# Mutating a minibinder against steroid delta-isomerase

The starting design is a 77-residue helical minibinder, set against a steroid delta-isomerase from Actinomycetota.

Target sequence: MVASNEDIRTTVQRYLDLVAGGTAAEIVALYAPDAKLEDPVGSDVLVGHDAIRAFYESFEALKKKTNLVTLRTCAGHAAFHFEIVTEAGDMKYRMAPLEVMTFGDDGLITSMRAFWSDQDLVVEA

Starting binder sequence: MEEESEEREELKEKIRELAREIQRLIRESGSDFSDRFERILEEAEEAVDNNNDLEVLRAFEFILKKMYRFVKHLASR

Every structure here, and every rise, fall or tie in binding, is a computational estimate rather than a measurement.

The binder's third helix runs from target Ala88 and Tyr93, past Phe59 and Trp116, to the loop spanning Asp39 to Asp44. Its second helix and the preceding loop rest on the target's tail, from Asp118 to Val123. Each mutant is built from and compared with the baseline, the best design so far.

## Ala59→Leu

Binder Ala59, in the third helix, only grazes target Leu62 and Ala88. Is the Ala59→Leu mutant predicted to bind worse than the baseline?

No, better, and it becomes the baseline. Leucine reaches target Thr86, Ala88 and Tyr93, probably filling space that alanine leaves empty. Nearby, binder Phe60 shifts from target Tyr93 to Met91.

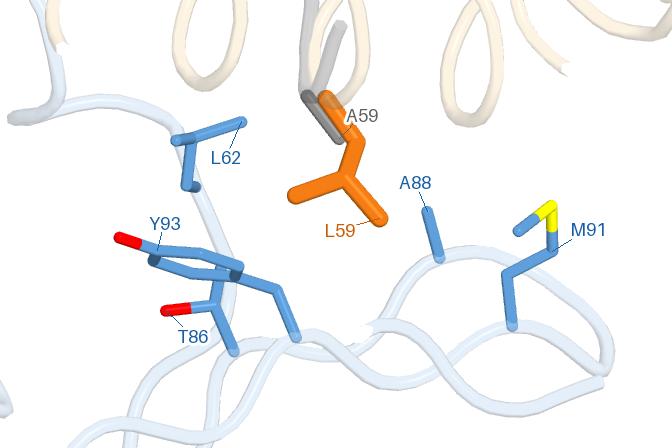
Ala59→Leu near target Thr86, Ala88 and Tyr93, with the old side chain gray, the new one orange and target residues blue. Here and below, any dashes link polar atoms that lie close in one sampled model; a bond that most other predictions lack is treated as absent in the text.

## Phe62→Val

Binder Phe62 lies against target Phe59, Leu62 and Tyr93. Does Phe62→Val gain or lose predicted affinity?

Neither, so the baseline stays. Valine gives up Tyr93 but holds the other contacts, suggesting that a small hydrophobic group is enough.

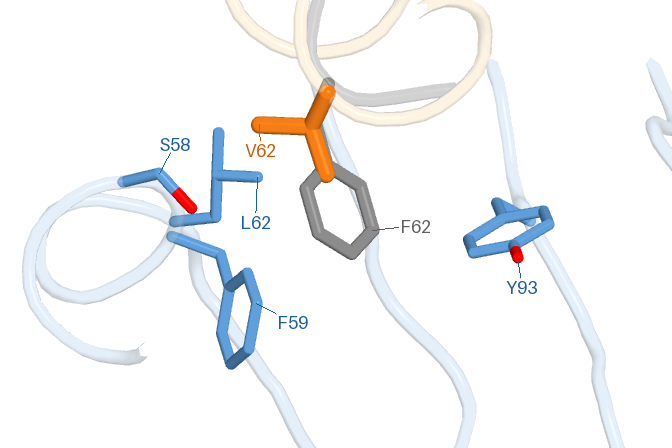
Phe62→Val beside target Phe59, Leu62 and Tyr93.

## Phe37→Leu, Leu59→Ala and Arg69→Tyr

Binder Phe37 touches target Asp118 and Leu121, Leu59 covers the patch around target Tyr93, and Arg69 hydrogen-bonds to the target's Asp39–Asp44 loop. Would Phe37→Leu, Leu59→Ala and Arg69→Tyr together be expected to mature affinity?

No, predicted affinity falls steeply, and the set is dropped. The mutant cannot be placed reliably on the target, so its contacts are unknown. Separate parts of the interface change at once, and no single mutation can be blamed.

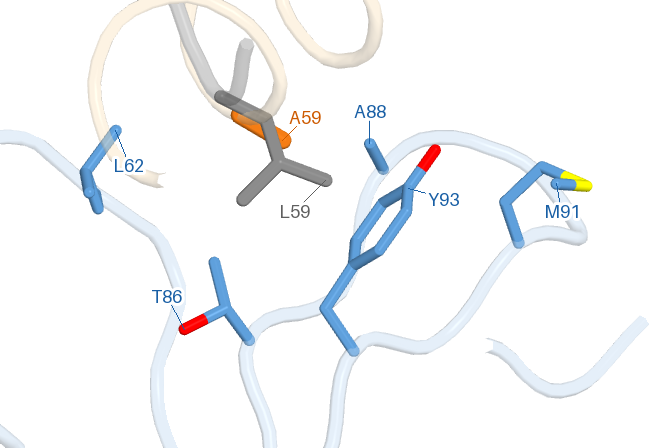
Leu59→Ala near target Thr86, Ala88 and Tyr93.

## Val56→Asp

Binder Val56 sits against target Ala88. Is Val56→Asp modelled as a weaker binder?

Yes, and valine stays. Aspartate touches target Met91 but lies close to Asp90, where like charges probably repel. Binder Arg36 and Glu55 also lose hydrogen bonds to the target backbone.

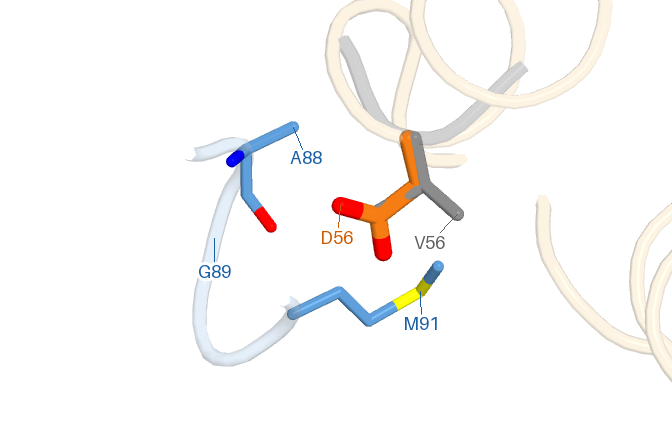
Val56→Asp beside target Ala88, Gly89 and Met91.

## Glu55→Leu

Binder Glu55 touches target Ala88 and hydrogen-bonds to the backbone of Gly89. Does computed affinity rise or fall with Glu55→Leu?

It holds about level, and the baseline stands. Leucine loses the bond and only skims target Ala61, Leu62 and Ala88, so that bond appears dispensable.

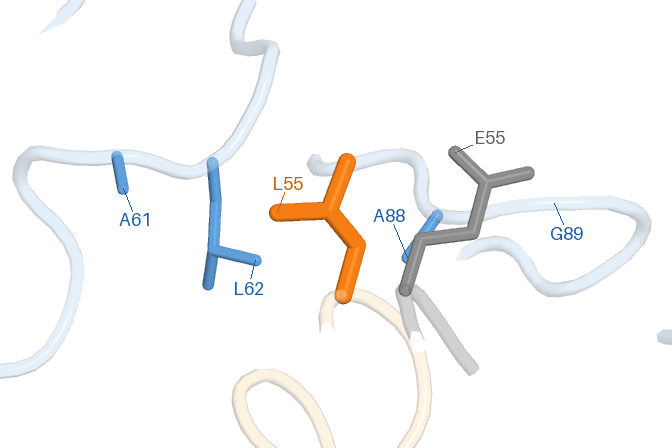
Glu55→Leu near target Ala61, Leu62, Ala88 and Gly89.

## Ile63→Ser

Binder Ile63, midway along the third helix, rests on target Tyr93. Would Ile63→Ser count as affinity-maturing?

No, it erodes predicted affinity and is discarded. Serine still touches Tyr93, but a small polar group probably covers the ring less well. Binder Lys66 also slips off target Met95.

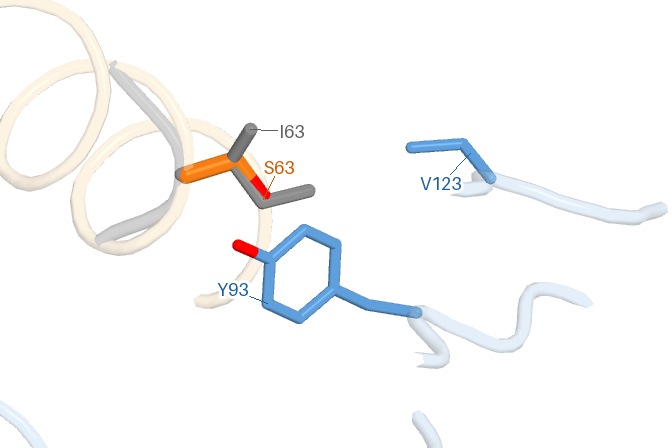
Ile63→Ser near target Tyr93 and Val123.

## Glu43→Met, Lys66→Phe and Phe70→Tyr

Binder Glu43 hardly reaches target Met91 and Val123. Lys66 forms a salt bridge with target Asp39 and touches Tyr93, Met95 and Trp116, while Phe70 lies on target Pro40 and Trp116 through Asp118. Is the mutant with Glu43→Met, Lys66→Phe and Phe70→Tyr predicted to bind worse?

No, better, and all three mutations enter the baseline. Met43 settles on target Val123. Phe66 gives up the salt bridge and Tyr93 to sit among target Phe55, Met95 and Trp116. Tyr70 keeps the old packing and adds a hydrogen bond to target Asp118. Each looks chemically suitable, but their contributions cannot be separated.

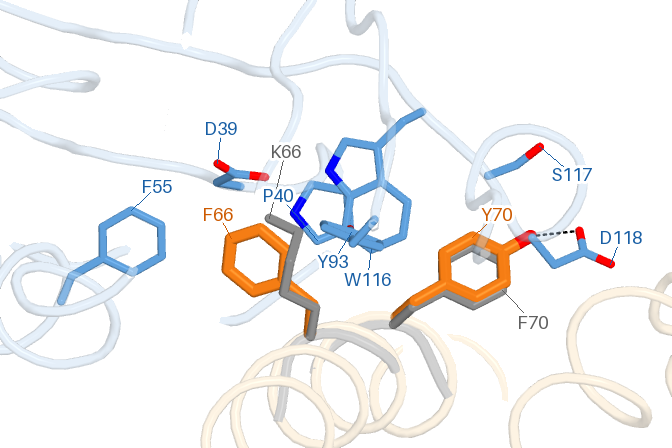
Phe70→Tyr and Lys66→Phe among target Asp39, Pro40, Phe55, Trp116 and Asp118.

## Tyr70→Lys

Binder Tyr70 spans target Pro40, Trp116, Ser117 and Asp118, hydrogen-bonding to the last. Does Tyr70→Lys gain or lose predicted affinity?

It loses a great deal, so tyrosine stays. Lysine merely brushes target Pro40 and Val41, and the binder's Phe33–Ser34 loop loosens its hold on target Asp118. The site seems to need the broad ring that phenylalanine and tyrosine both supply.

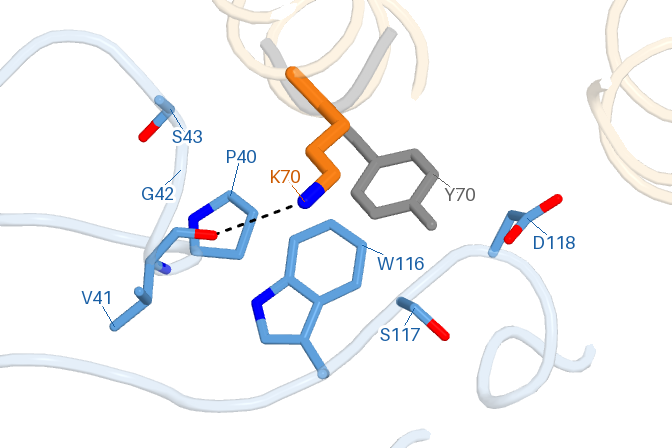
Tyr70→Lys near target Pro40, Val41, Trp116 and Asp118.

## Glu55→Asp

Binder Glu55 still meets target Ala88 and the Gly89 backbone. Would Glu55→Asp be expected to mature affinity?

No, the prediction stays flat, and glutamate remains. The shorter acid makes the same contacts. Since leucine is also tolerated, this position seems undemanding.

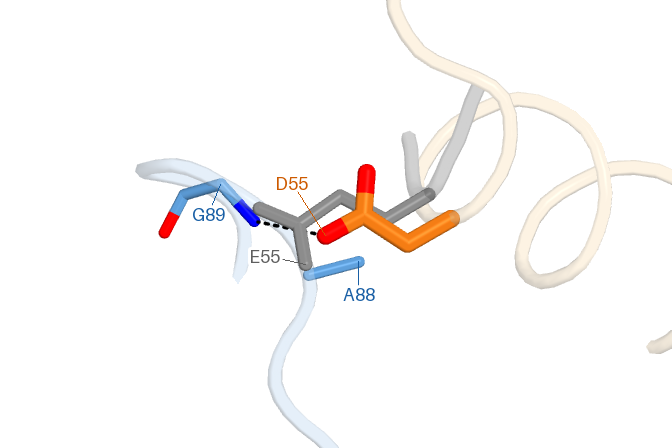
Glu55→Asp beside target Ala88 and Gly89.

## Phe37→Asn

Binder Phe37, in the second helix, leans on target Asp118 and Leu121. Is Phe37→Asn computed to bind worse than the baseline?

Yes, and it is set aside. Asparagine hydrogen-bonds to Asp118 but leaves Leu121, while binder Phe33 and Ser34 lose some contact with Asp118. The new bond apparently cannot make up for the missing hydrophobic bulk.

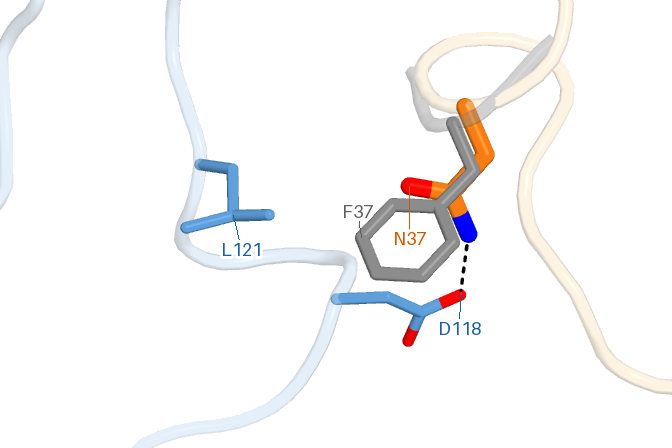
Phe37→Asn beside target Asp118 and Leu121.

## Ile63→Lys

Binder Ile63 remains against target Tyr93. Which way does Ile63→Lys move predicted affinity?

Sharply down, so isoleucine stays. Lysine still touches Tyr93, and the contacts alone do not explain so large a drop. A charge in hydrophobic surroundings is the likely cost, consistent with the milder loss for polar serine.

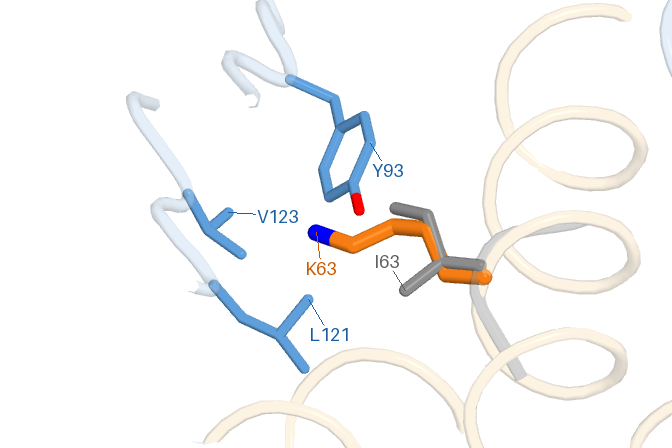
Ile63→Lys near target Tyr93, Leu121 and Val123.

## Arg69→Lys

Binder Arg69 hydrogen-bonds to target Ser43 and the backbones of Asp39 and Asp44. Would Arg69→Lys be an affinity-maturing change?

No, modelled affinity declines, and arginine is kept. Lysine retains only the bond to Asp39, and binder Tyr70 loses target Pro40. Arginine's branched tip can bridge the loop, which probably matters more than charge alone.

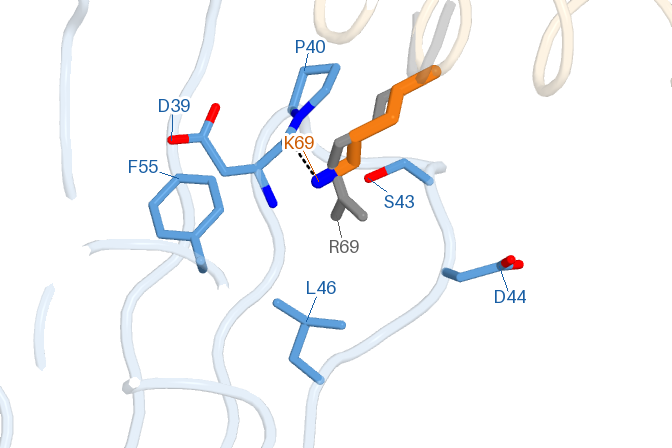
Arg69→Lys beside target Asp39, Pro40, Ser43 and Asp44.

## Phe66→Trp

Binder Phe66 nestles among target Phe55, Met95 and Trp116. Is Phe66→Trp predicted to bind less well?

Yes, so the baseline holds. Tryptophan keeps Met95 and Trp116 but trades Phe55 for Tyr93. The larger ring may be unable to sit as phenylalanine does.

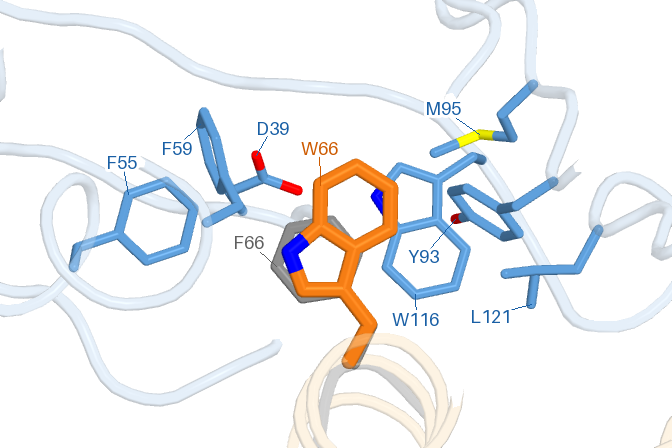
Phe66→Trp among target Phe55, Tyr93, Met95 and Trp116.

## Lys72→Arg

Binder Lys72, late in the third helix, forms a salt bridge with target Asp44. Does Lys72→Arg gain or lose computed affinity?

Neither, and lysine stays. Arginine forms the same bridge, so either positive group appears to serve.

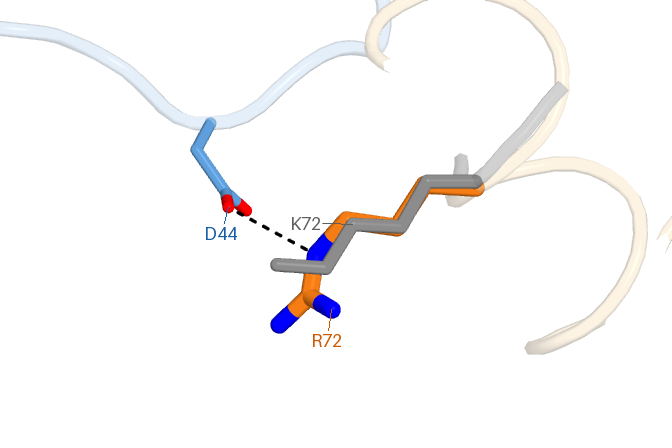
Lys72→Arg beside target Asp44.

## Arg58→His

Binder Arg58 has only glancing contact with target Leu62. Would Arg58→His be expected to mature affinity?

No, the estimate is about the same, and the baseline is unchanged. Histidine is just as peripheral, which probably explains the indifference.

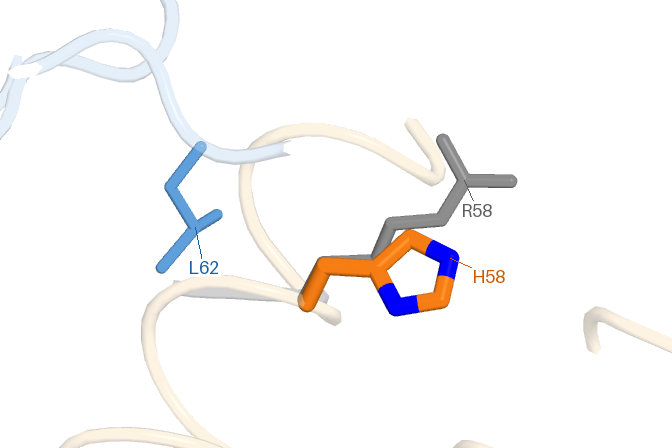
Arg58→His near target Leu62.

## Phe62→Val alongside Phe66

Binder Phe62 still touches target Phe59, Leu62 and Tyr93, but the baseline now includes Met43, Phe66 and Tyr70. Is Phe62→Val predicted to bind worse in this setting?

No, better, and it joins the baseline. Valine again keeps target Phe59 and Leu62, while binder Phe66 moves from target Met95 to Phe59. The smaller side chain may make room for its neighbour's ring, though that ring also reaches Phe59 in mutants that do not improve. A previously neutral mutation can evidently matter once its surroundings change.

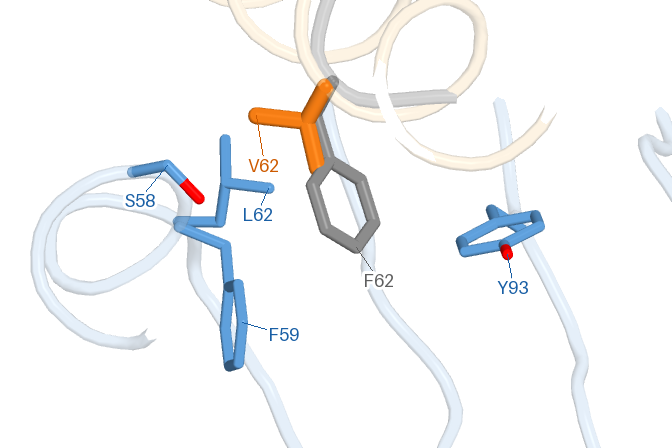
Phe62→Val beside target Ser58, Phe59, Leu62 and Tyr93.

## Phe37→Ile

Binder Phe37 still packs against target Asp118 and Leu121. Does Phe37→Ile raise or lower predicted affinity?

Neither, so phenylalanine remains. Isoleucine keeps only Asp118, while binder Arg36 and Met67 pick up target Leu121. It loses much the same contacts as asparagine, so staying hydrophobic seems more important than any particular one of them.

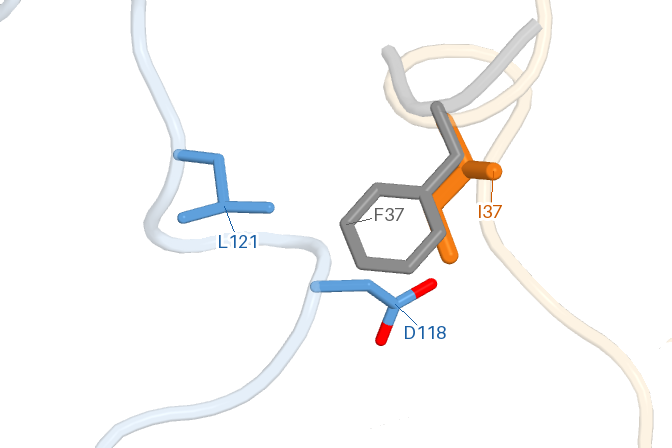
Phe37→Ile beside target Asp118 and Leu121.

## Ser34→His

Binder Ser34, in the loop before the second helix, touches target Gln119 and hydrogen-bonds to Asp118 through both backbone and side chain. Would Ser34→His count as affinity-maturing?

No, computed affinity stays level, and serine is retained. Histidine preserves the packing and the bond from the binder's backbone, suggesting that serine's hydroxyl is optional.

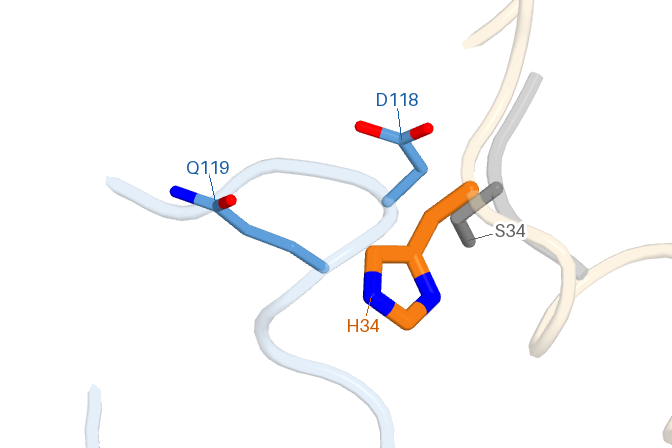
Ser34→His beside target Asp118 and Gln119.

## His73→Pro

Binder His73, near the end of the third helix, touches target Gly42 and Ser43. Is His73→Pro modelled as a weaker binder?

No, a stronger one, and it becomes the baseline. Proline touches only Gly42, so the contacts do not explain the gain. It usually disrupts helices, but may be accommodated this close to the end.

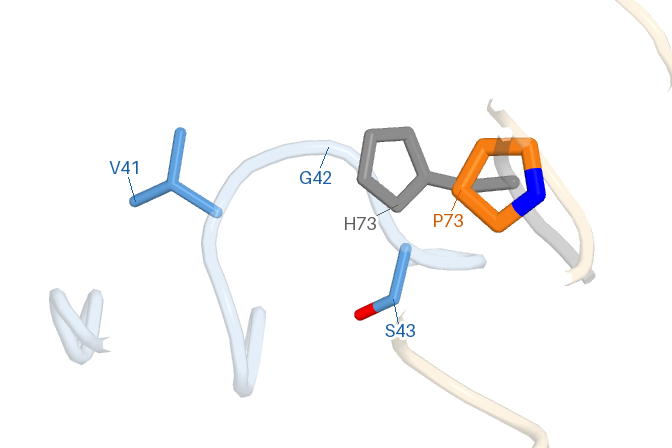
His73→Pro beside target Val41, Gly42 and Ser43.

## The final design

The best design carries Glu43→Met, Ala59→Leu, Phe62→Val, Lys66→Phe, Phe70→Tyr and His73→Pro. It is predicted to bind far better than the start, with a confidently modelled interface.

Final binder sequence: MEEESEEREELKEKIRELAREIQRLIRESGSDFSDRFERILEMAEEAVDNNNDLEVLRLFEVILKFMYRYVKPLASR

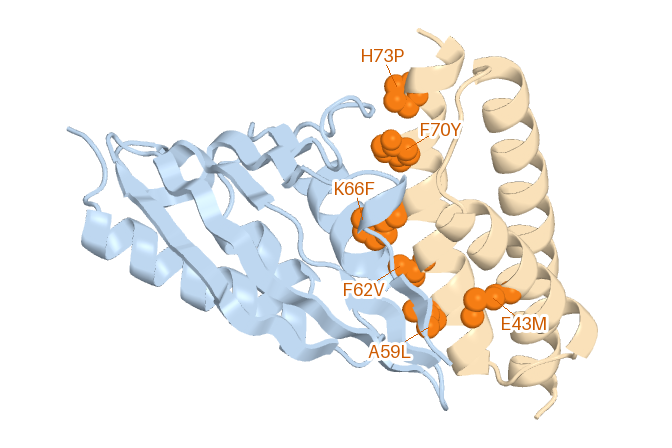
The final complex, with the target pale blue, the binder pale orange and side chains that differ from the start as orange spheres.

## What does this target want from a binder?

The predictions favor a hydrophobic stripe along the binder's third helix. Leu59 and Ile63 cover target Tyr93, a compact Val62 meets target Phe59 and Leu62, and Phe66 sits against target Phe55, Phe59 and Trp116. An aromatic ring at binder position 70 spans target Pro40 and Trp116 through Asp118.

Around that stripe, they favor Arg69 bonding to the target's Asp39–Asp44 loop, proline at binder position 73 and a hydrophobic residue at 37. Binder positions 34, 55, 58 and 72 tolerate the alternatives tried, though 72 is only ever tested with a positive charge.

They count against an acid at binder position 56 near target Asp90, polar or charged groups at 63, asparagine at 37, tryptophan at 66, and lysine at 69 or 70.